# Nanobody mutations against a GIY-YIG domain-containing protein

The target was a GIY-YIG domain-containing protein, or possibly one domain of it, from a Dehalococcoidia bacterium. The site lay mainly on strands near its N-terminus, with neighbouring loops and part of a helix.

Target sequence: MAETPTISWAGTSGEKYLYWIYAIGTSFKAEPGNYIFAKETKPNTWAPVYIGQTGNLSERLNNHDEMPCIKRNGGTHIHAHINNAGETTRLAEERDLVSKWSPPCNG

The binder was a 124-residue nanobody that engaged this site through CDR2, CDR3 and one framework residue. Numbering is sequential along each chain, with no antibody scheme applied.

Starting binder: QVQLVESGGGLVQAGGSLKVSCAASGRTISNDIVAWFRQAPGKEREFVSGITSGGSTAYADSVKGRFTISRDNTKNTVSLQMDSLKPEDTAVYYCAAVQPDDVTTLTRKSYEYWGQGTQVTVSS

The two are predicted to dock like this:
Amino acid sequence: MAETPTISWAGTSGEKYLYWIYAIGTSFKAEPGNYIFAKETKPNTWAPVYIGQTGNLSERLNNHDEMPCIKRNGGTHIHAHINNAGETTRLAEERDLVSKWSPPCNG
Amino acid sequence: QVQLVESGGGLVQAGGSLKVSCAASGRTISNDIVAWFRQAPGKEREFVSGITSGGSTAYADSVKGRFTISRDNTKNTVSLQMDSLKPEDTAVYYCAAVQPDDVTTLTRKSYEYWGQGTQVTVSS
Repeated sequence: MAETPTISWAGTSGEKYLYWIYAIGTSFKAEPGNYIFAKETKPNTWAPVYIGQTGNLSERLNNHDEMPCIKRNGGTHIHAHINNAGETTRLAEERDLVSKWSPPCNG
Repeated sequence: QVQLVESGGGLVQAGGSLKVSCAASGRTISNDIVAWFRQAPGKEREFVSGITSGGSTAYADSVKGRFTISRDNTKNTVSLQMDSLKPEDTAVYYCAAVQPDDVTTLTRKSYEYWGQGTQVTVSS
């Protein structure tokens, strides 16, 4: 994960969260984390398609339930970061981002 | 009028530790994303670590587990604690800052303010 570009996403709280940018299909380690399926709306400008968290990025992102919705809505990339601060923290980040962005594939 | 000034660089033996700090003047960086980059001779400037206003952090794989970024908003500073240093960590270390929008892709070109750099040399 020595990629130069990261990306900052703001939540409703005003908190900013740092993510790495990957193509859909990238293999992930079996680590807990937060993730955003995203589309590029113009160069270096992104919109979220689905926002989530998981105890295991490898398992969750390998065969995601919402992949049909994600593809239909133009998702091309996964933004992700490992987050070992526990499920409560990962859920709080997820809710903060979902509240701000209302991604089309979240619920 | 905005200045970022790095300090704390120097010569250290492999396996040793060093802390570099970035102090800002002319701007309060508490709402900025601040990142450390490094540049070794003959190489491109590369991302090392970043920290948001809320404390969210990122680390390049090459330094994860060895380096720790932190911020102290009362001193308007960001620091990088570098442990278990290796000769390949030898580089000029630069801090950089930007206030992001609601979503901001962060590359070298995204950062608005840059320091002059501090040399870190790790001898074998």

All structures and outcomes here were computed, and none was checked by experiment. Each variant was made from the running best, initially the starting binder, and compared with it.

1. With T52S/D102E, predicted binding weakened sharply. In CDR2, T52 had hydrogen-bonded to the backbone of target K16 and packed against target K16 and L18. In CDR3, D102 had paired backbones with target A10, rested against target W101 and formed a salt bridge with target K100. Glutamate keeps the charge but carries it farther out. The variant had no reliable pose, and neither mutation could be singled out.

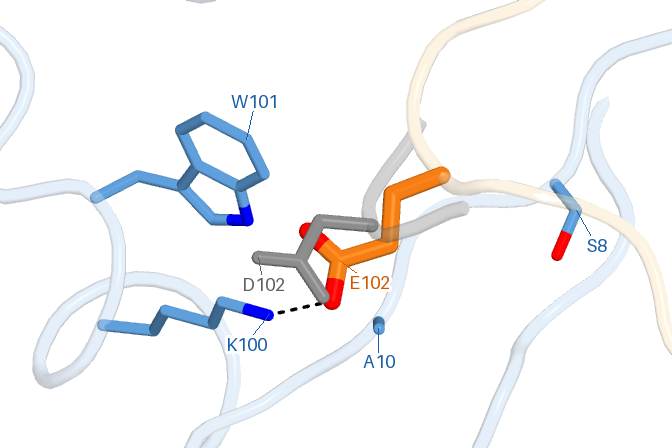
D102E beside target S8, A10, K100 and W101, with the old side chain gray, the new one orange and target residues blue. Each close-up shows one of several predicted models, with close polar atoms joined by dashes; the text goes by what most predictions agree on, which may be fewer bonds.

2. T52S alone made the nanobody bind worse in the prediction. Serine kept the hydrogen bond to the target K16 backbone and the contact with target L18, but no longer packed against K16. Binder A58 also lost touch with target L18. Threonine's methyl group may have helped seat CDR2 in this background.

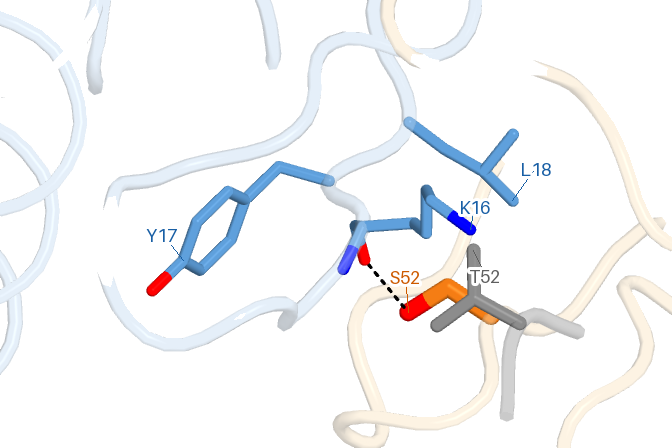
T52S beside target K16, Y17 and L18.

3. Introduced into the running best, A58P produced a large loss in predicted binding. A58, in CDR2, had lain against the hydrophobic side chains of target L18 and W20. The variant could not be placed with confidence. Proline restricts the backbone and removes its amide hydrogen, which may have disturbed this part of the binder.

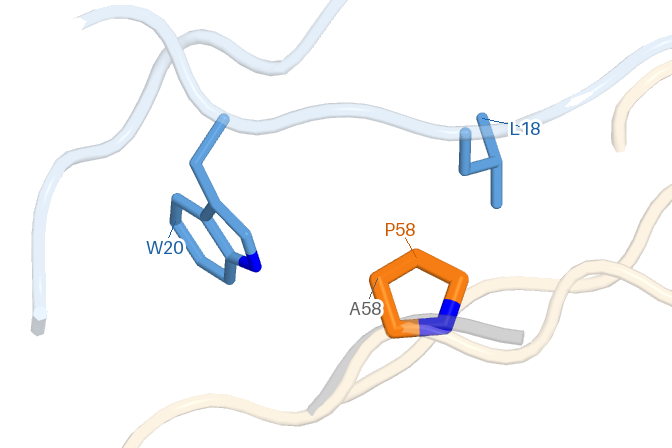
A58P near target L18 and W20, with the variant laid onto the earlier design's pose.

4. G54K, within CDR2, was predicted to disfavor binding. Glycine had only grazed target E15, whereas lysine packed against it, though without a salt bridge. Meanwhile, binder T52 and S56 lost their hydrogen bonds to the backbone of target K16 and L18. The larger residue probably shifted the loop, costing more than the new contact offered.

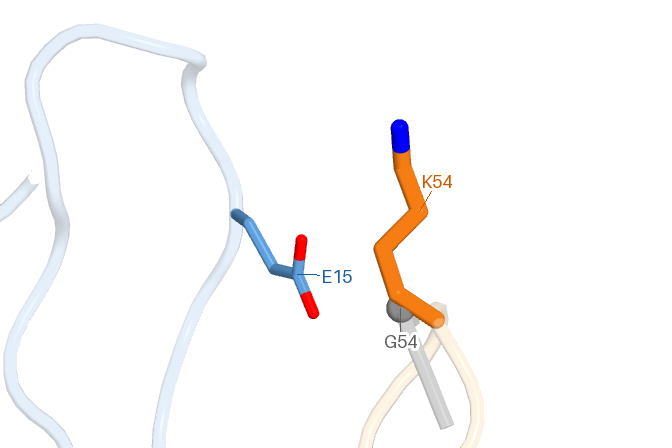
G54K beside target E15.

5. For S56T, predicted binding went down. S56, in CDR2, had packed against target Y17 and hydrogen-bonded to the backbone of target L18. Threonine packed against both residues but bonded to the target K16 backbone instead. Binder L106 gained contacts with target T6 and I7. The result suggested that the hydroxyl's partner mattered more than added packing.

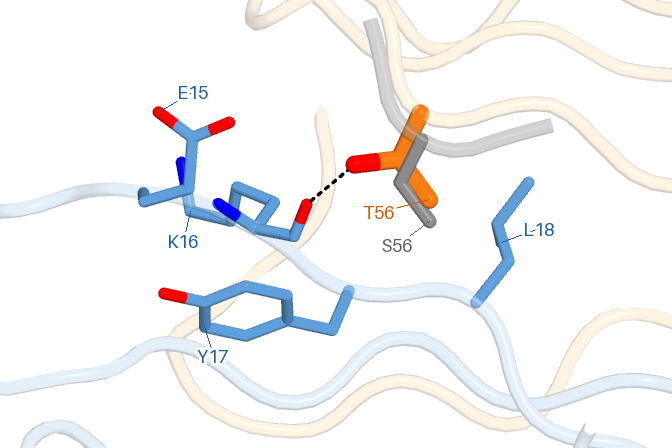
S56T beside target E15, K16, Y17 and L18.

6. With V103Q, modelled binding weakened greatly. V103, in CDR3, had nestled among target I7, W9 and W101. Glutamine kept both tryptophan contacts and made backbone hydrogen bonds with target S8 and W46, but lost I7. Binder T105 gained contacts, while binder D102 lost its backbone pairing with target A10 and its packing on target K100. A longer, polar side chain in this hydrophobic cluster apparently rearranged the loop.

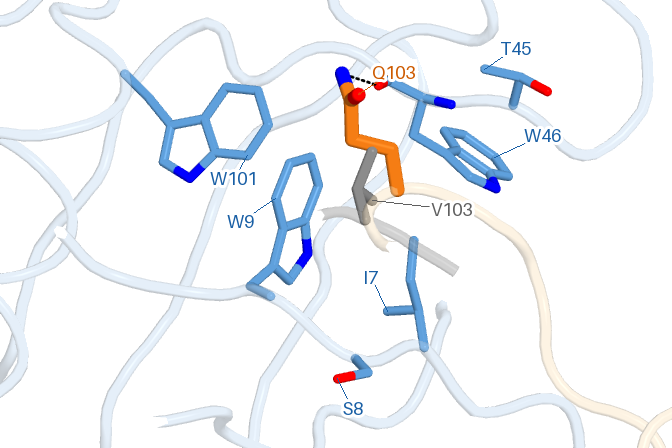
V103Q among target I7, S8, W9, T45, W46 and W101.

7. S56A made the binder a poorer predicted partner for the target. Alanine has no hydroxyl, and it merely brushed target K16, giving up the hydrogen bond to target L18 and the packing on target Y17. Binder L106 again gained contacts with target T6 and I7. Both replacements of S56 had lost the L18 bond, supporting the inference that it was valuable.

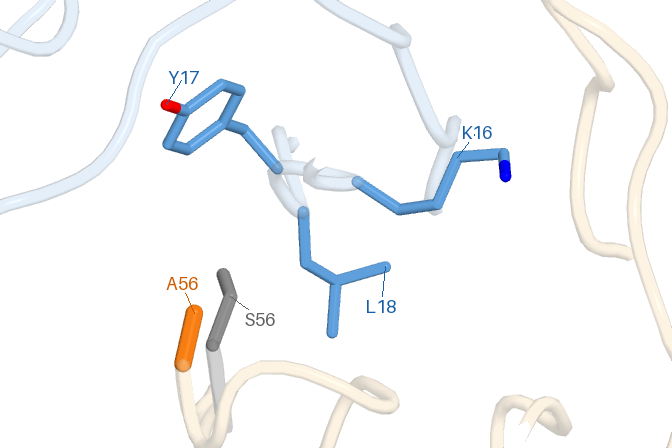
S56A near target K16, Y17 and L18.

8. Placed in the running best, V103L caused a steep loss in predicted binding, and no dependable pose emerged. Leucine is hydrophobic like valine, but longer and branched farther from the backbone. Taken with V103Q, this suggested that the space among target I7, W9 and W101 demanded a compact shape as well as nonpolar character.

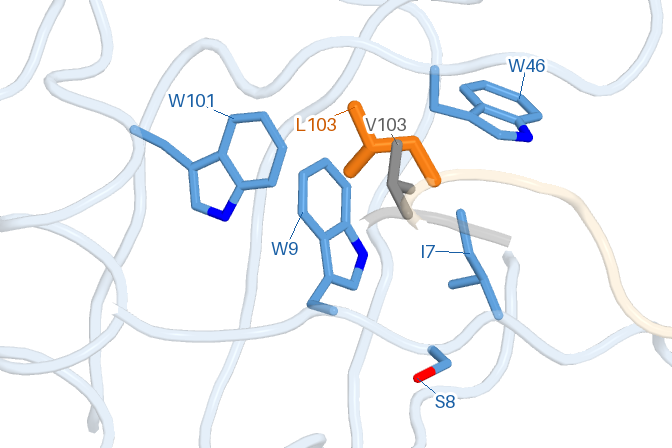
V103L near target I7, S8, W9, W46 and W101.

9. T105V, within CDR3, was predicted to favor binding. Threonine had hydrogen-bonded to target W46 and the backbone of target N44. Valine, similar in shape but with a methyl in place of the hydroxyl, gave up both bonds, kept the packing on N44 and added target I7. Nonpolar contact seemed worth more here than polar bonds that water could also supply. This variant became the running best.

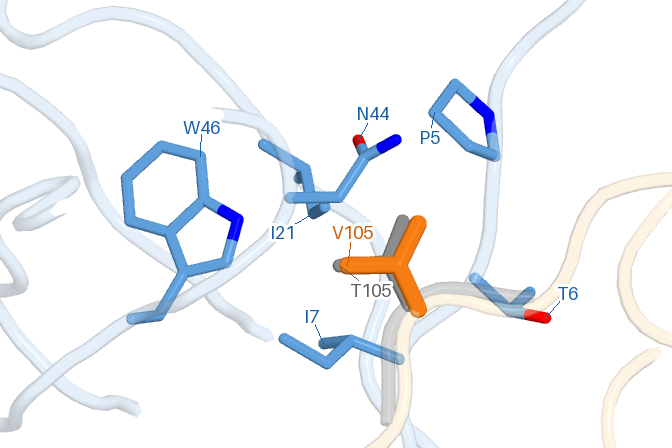
T105V among target P5, T6, I7, I21, N44 and W46.

10. For A58Q/P100S, computed binding fell. Q58 retained alanine's contacts with target L18 and W20, reached target T6 and hydrogen-bonded to the target Y19 backbone. In CDR3, S100 replaced proline's packing on target K16 with hydrogen bonds. However, binder S56 lost its bond to target L18, and binder D102 stopped packing on target A10. Those losses may have outweighed the gains, but the two mutations could not be judged separately.

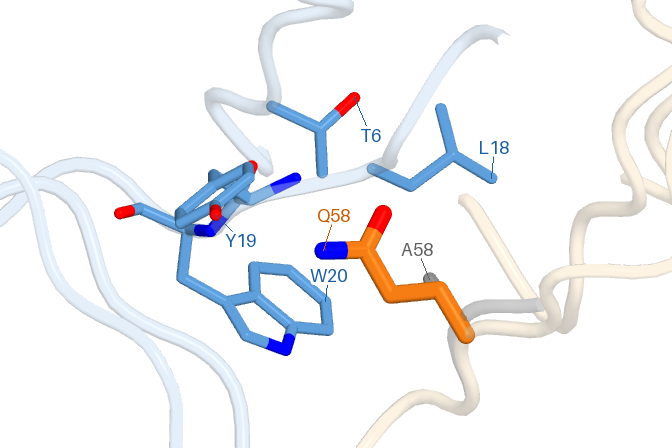
A58Q beside target T6, L18, Y19 and W20.

11. With A58P, now on the T105V background, predicted binding weakened severely. This time a pose was available, and proline touched target L18 and W20 just as alanine had. Only the packing of binder T52 on target K16 disappeared. The contacts did not account for so large a drop, leaving backbone strain as a possible cause.

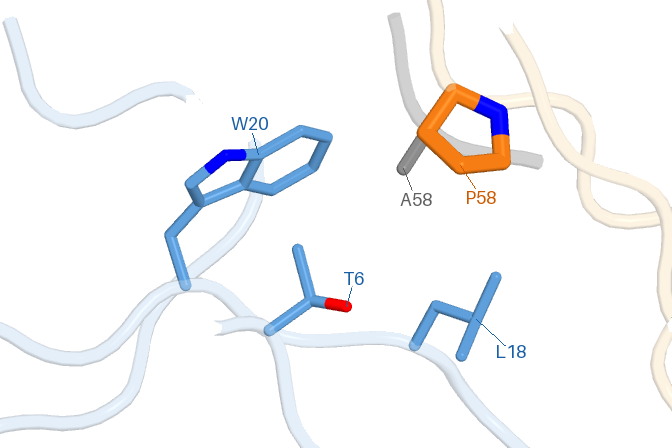
A58P beside target T6, L18 and W20.

12. T52S, on that same background, made the nanobody bind far worse in the prediction. As before, serine held the hydrogen bond to the target K16 backbone and the contact with target L18 while losing the packing on K16. Binder I33, in CDR1, gained a contact with target L18. These modest changes left the size of the loss unexplained.

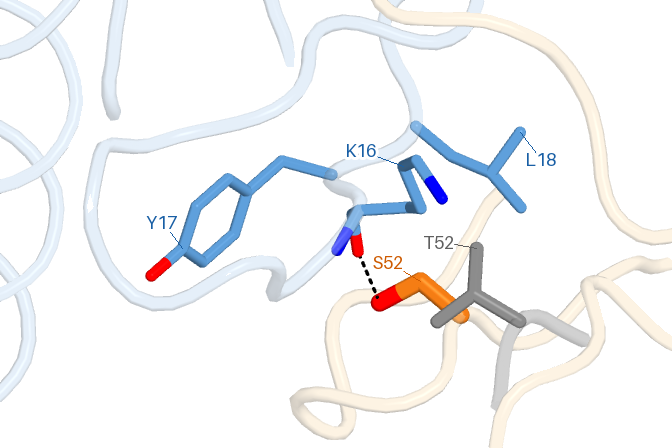
T52S beside target K16, Y17 and L18.

13. Introduced together, T52S/T107W produced a gain in predicted binding. In CDR3, T107 had scarcely reached target E3 and P5, whereas tryptophan's broad ring packed against both. S52 kept its hydrogen bond and packed on target K16 and Y17 rather than K16 and L18. Binder I33, F47 and S53 gained contacts with target L18, T6 and K16, respectively. This variant differed from the previous one only by T107W, which pointed to the tryptophan, although it was never tried without S52. Both mutations entered the running best.

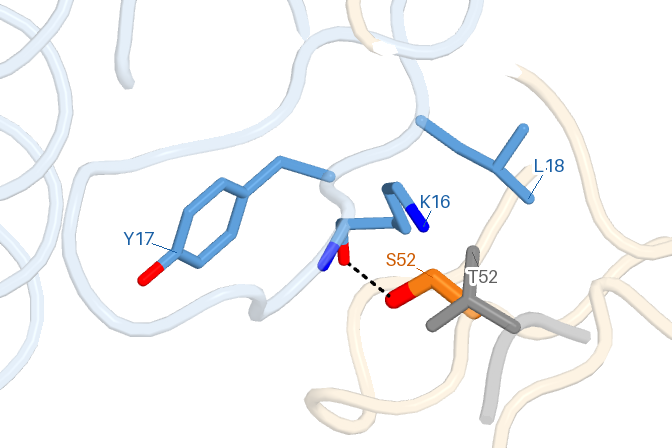
T52S beside target K16, Y17 and L18.

14. G54R/L106A, spanning CDR2 and CDR3, strongly disfavored binding in the prediction. The backbone of G54 had hydrogen-bonded to target E15, and that of L106 had paired with target T6. Such bonds need no particular side chain, but they depend on loop shape, which either mutation could have altered. Without a credible pose, the cause remained open.

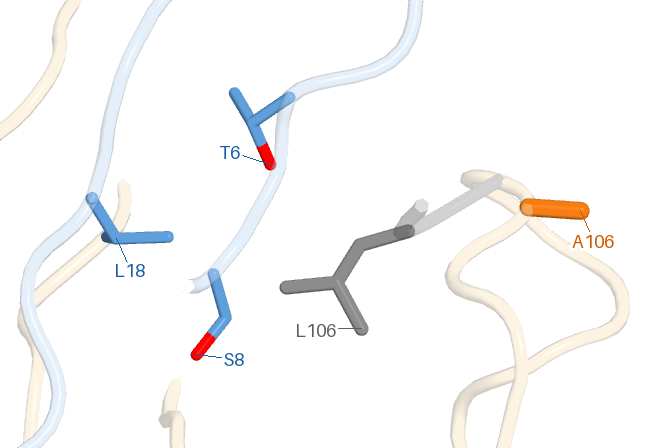
L106A near target T6, S8 and L18, with the variant laid onto the earlier design's pose.

15. For Q99N, predicted binding went up. Q99, in CDR3, had made no consistent contact with the target, while asparagine hydrogen-bonded to target K16. Being one carbon shorter and less flexible, it probably held its amide in a better position for that bond. The mutation was carried into the running best.

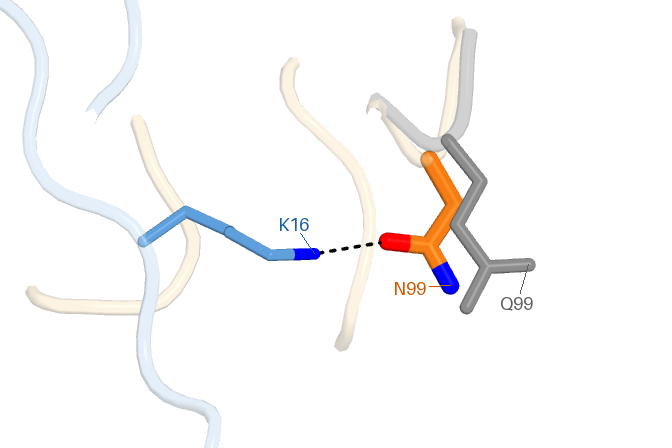
Q99N beside target K16.

16. With Y111Q, predicted binding weakened substantially. Y111, in CDR3, had only skimmed target T6, and glutamine made no lasting target contact. The changes lay elsewhere: binder I33 moved from target S8 to K16, binder F47 left target T6, and binder S52 lost its bond to the target K16 backbone. New packing by binder P100 and L106 did not compensate. The tyrosine ring may have supported the binder's own loop arrangement.

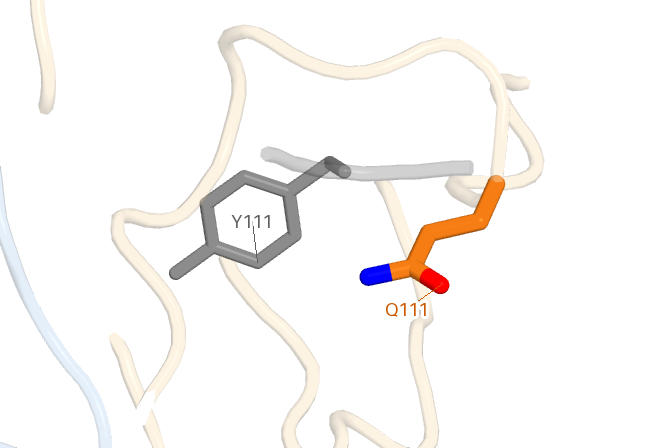
Y111Q, with the old binder laid onto the new pose and no target residue close enough to be drawn.

The best design overall was variant 15, carrying T52S/Q99N/T105V/T107W. It was predicted to bind far better than the starting nanobody, and its interface was modelled with confidence.

Final binder: QVQLVESGGGLVQAGGSLKVSCAASGRTISNDIVAWFRQAPGKEREFVSGISSGGSTAYADSVKGRFTISRDNTKNTVSLQMDSLKPEDTAVYYCAAVNPDDVTVLWRKSYEYWGQGTQVTVSS

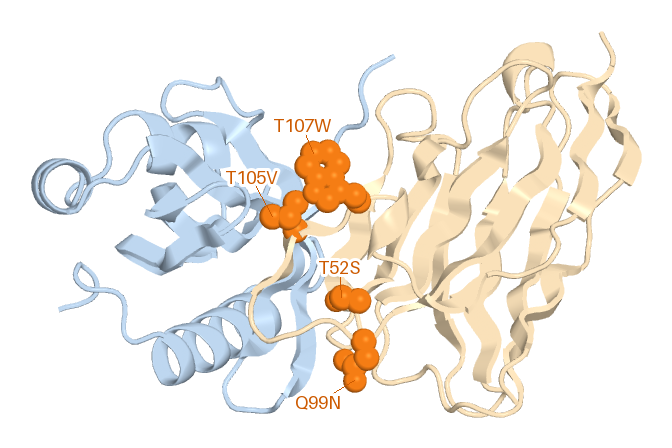
The whole final complex, with the target pale blue, the binder pale orange and side chains that differ from the start shown as orange spheres.

The predictions favored a CDR3 that ran alongside the target's first strand, with binder D102, T104 and L106 pairing backbones with target A10, S8 and T6. Its side chains suited their local surroundings: aspartate at 102 beside target K100, compact valine at 103 among target I7, W9 and W101, and nonpolar valine at 105 against target P5, I7 and N44. A large aromatic at binder position 107 covered target E3 and P5, and a short amide at 99 reached target K16.

Along target E15 to W20, the predictions favored small CDR2 residues: glycine at 54, serine at 56 bonded to the target L18 backbone, and alanine at 58 against target L18 and W20, with binder F47 also on W20. Position 52 kept a hydroxyl near the target K16 backbone, but serine there featured in a gain only alongside W107. The predictions argued against proline at 58, lysine at 54, threonine or alanine at 56, longer side chains at 103 and glutamine in place of Y111. New contacts generally did not pay when they came at the expense of existing hydrogen bonds to the target's strand backbones.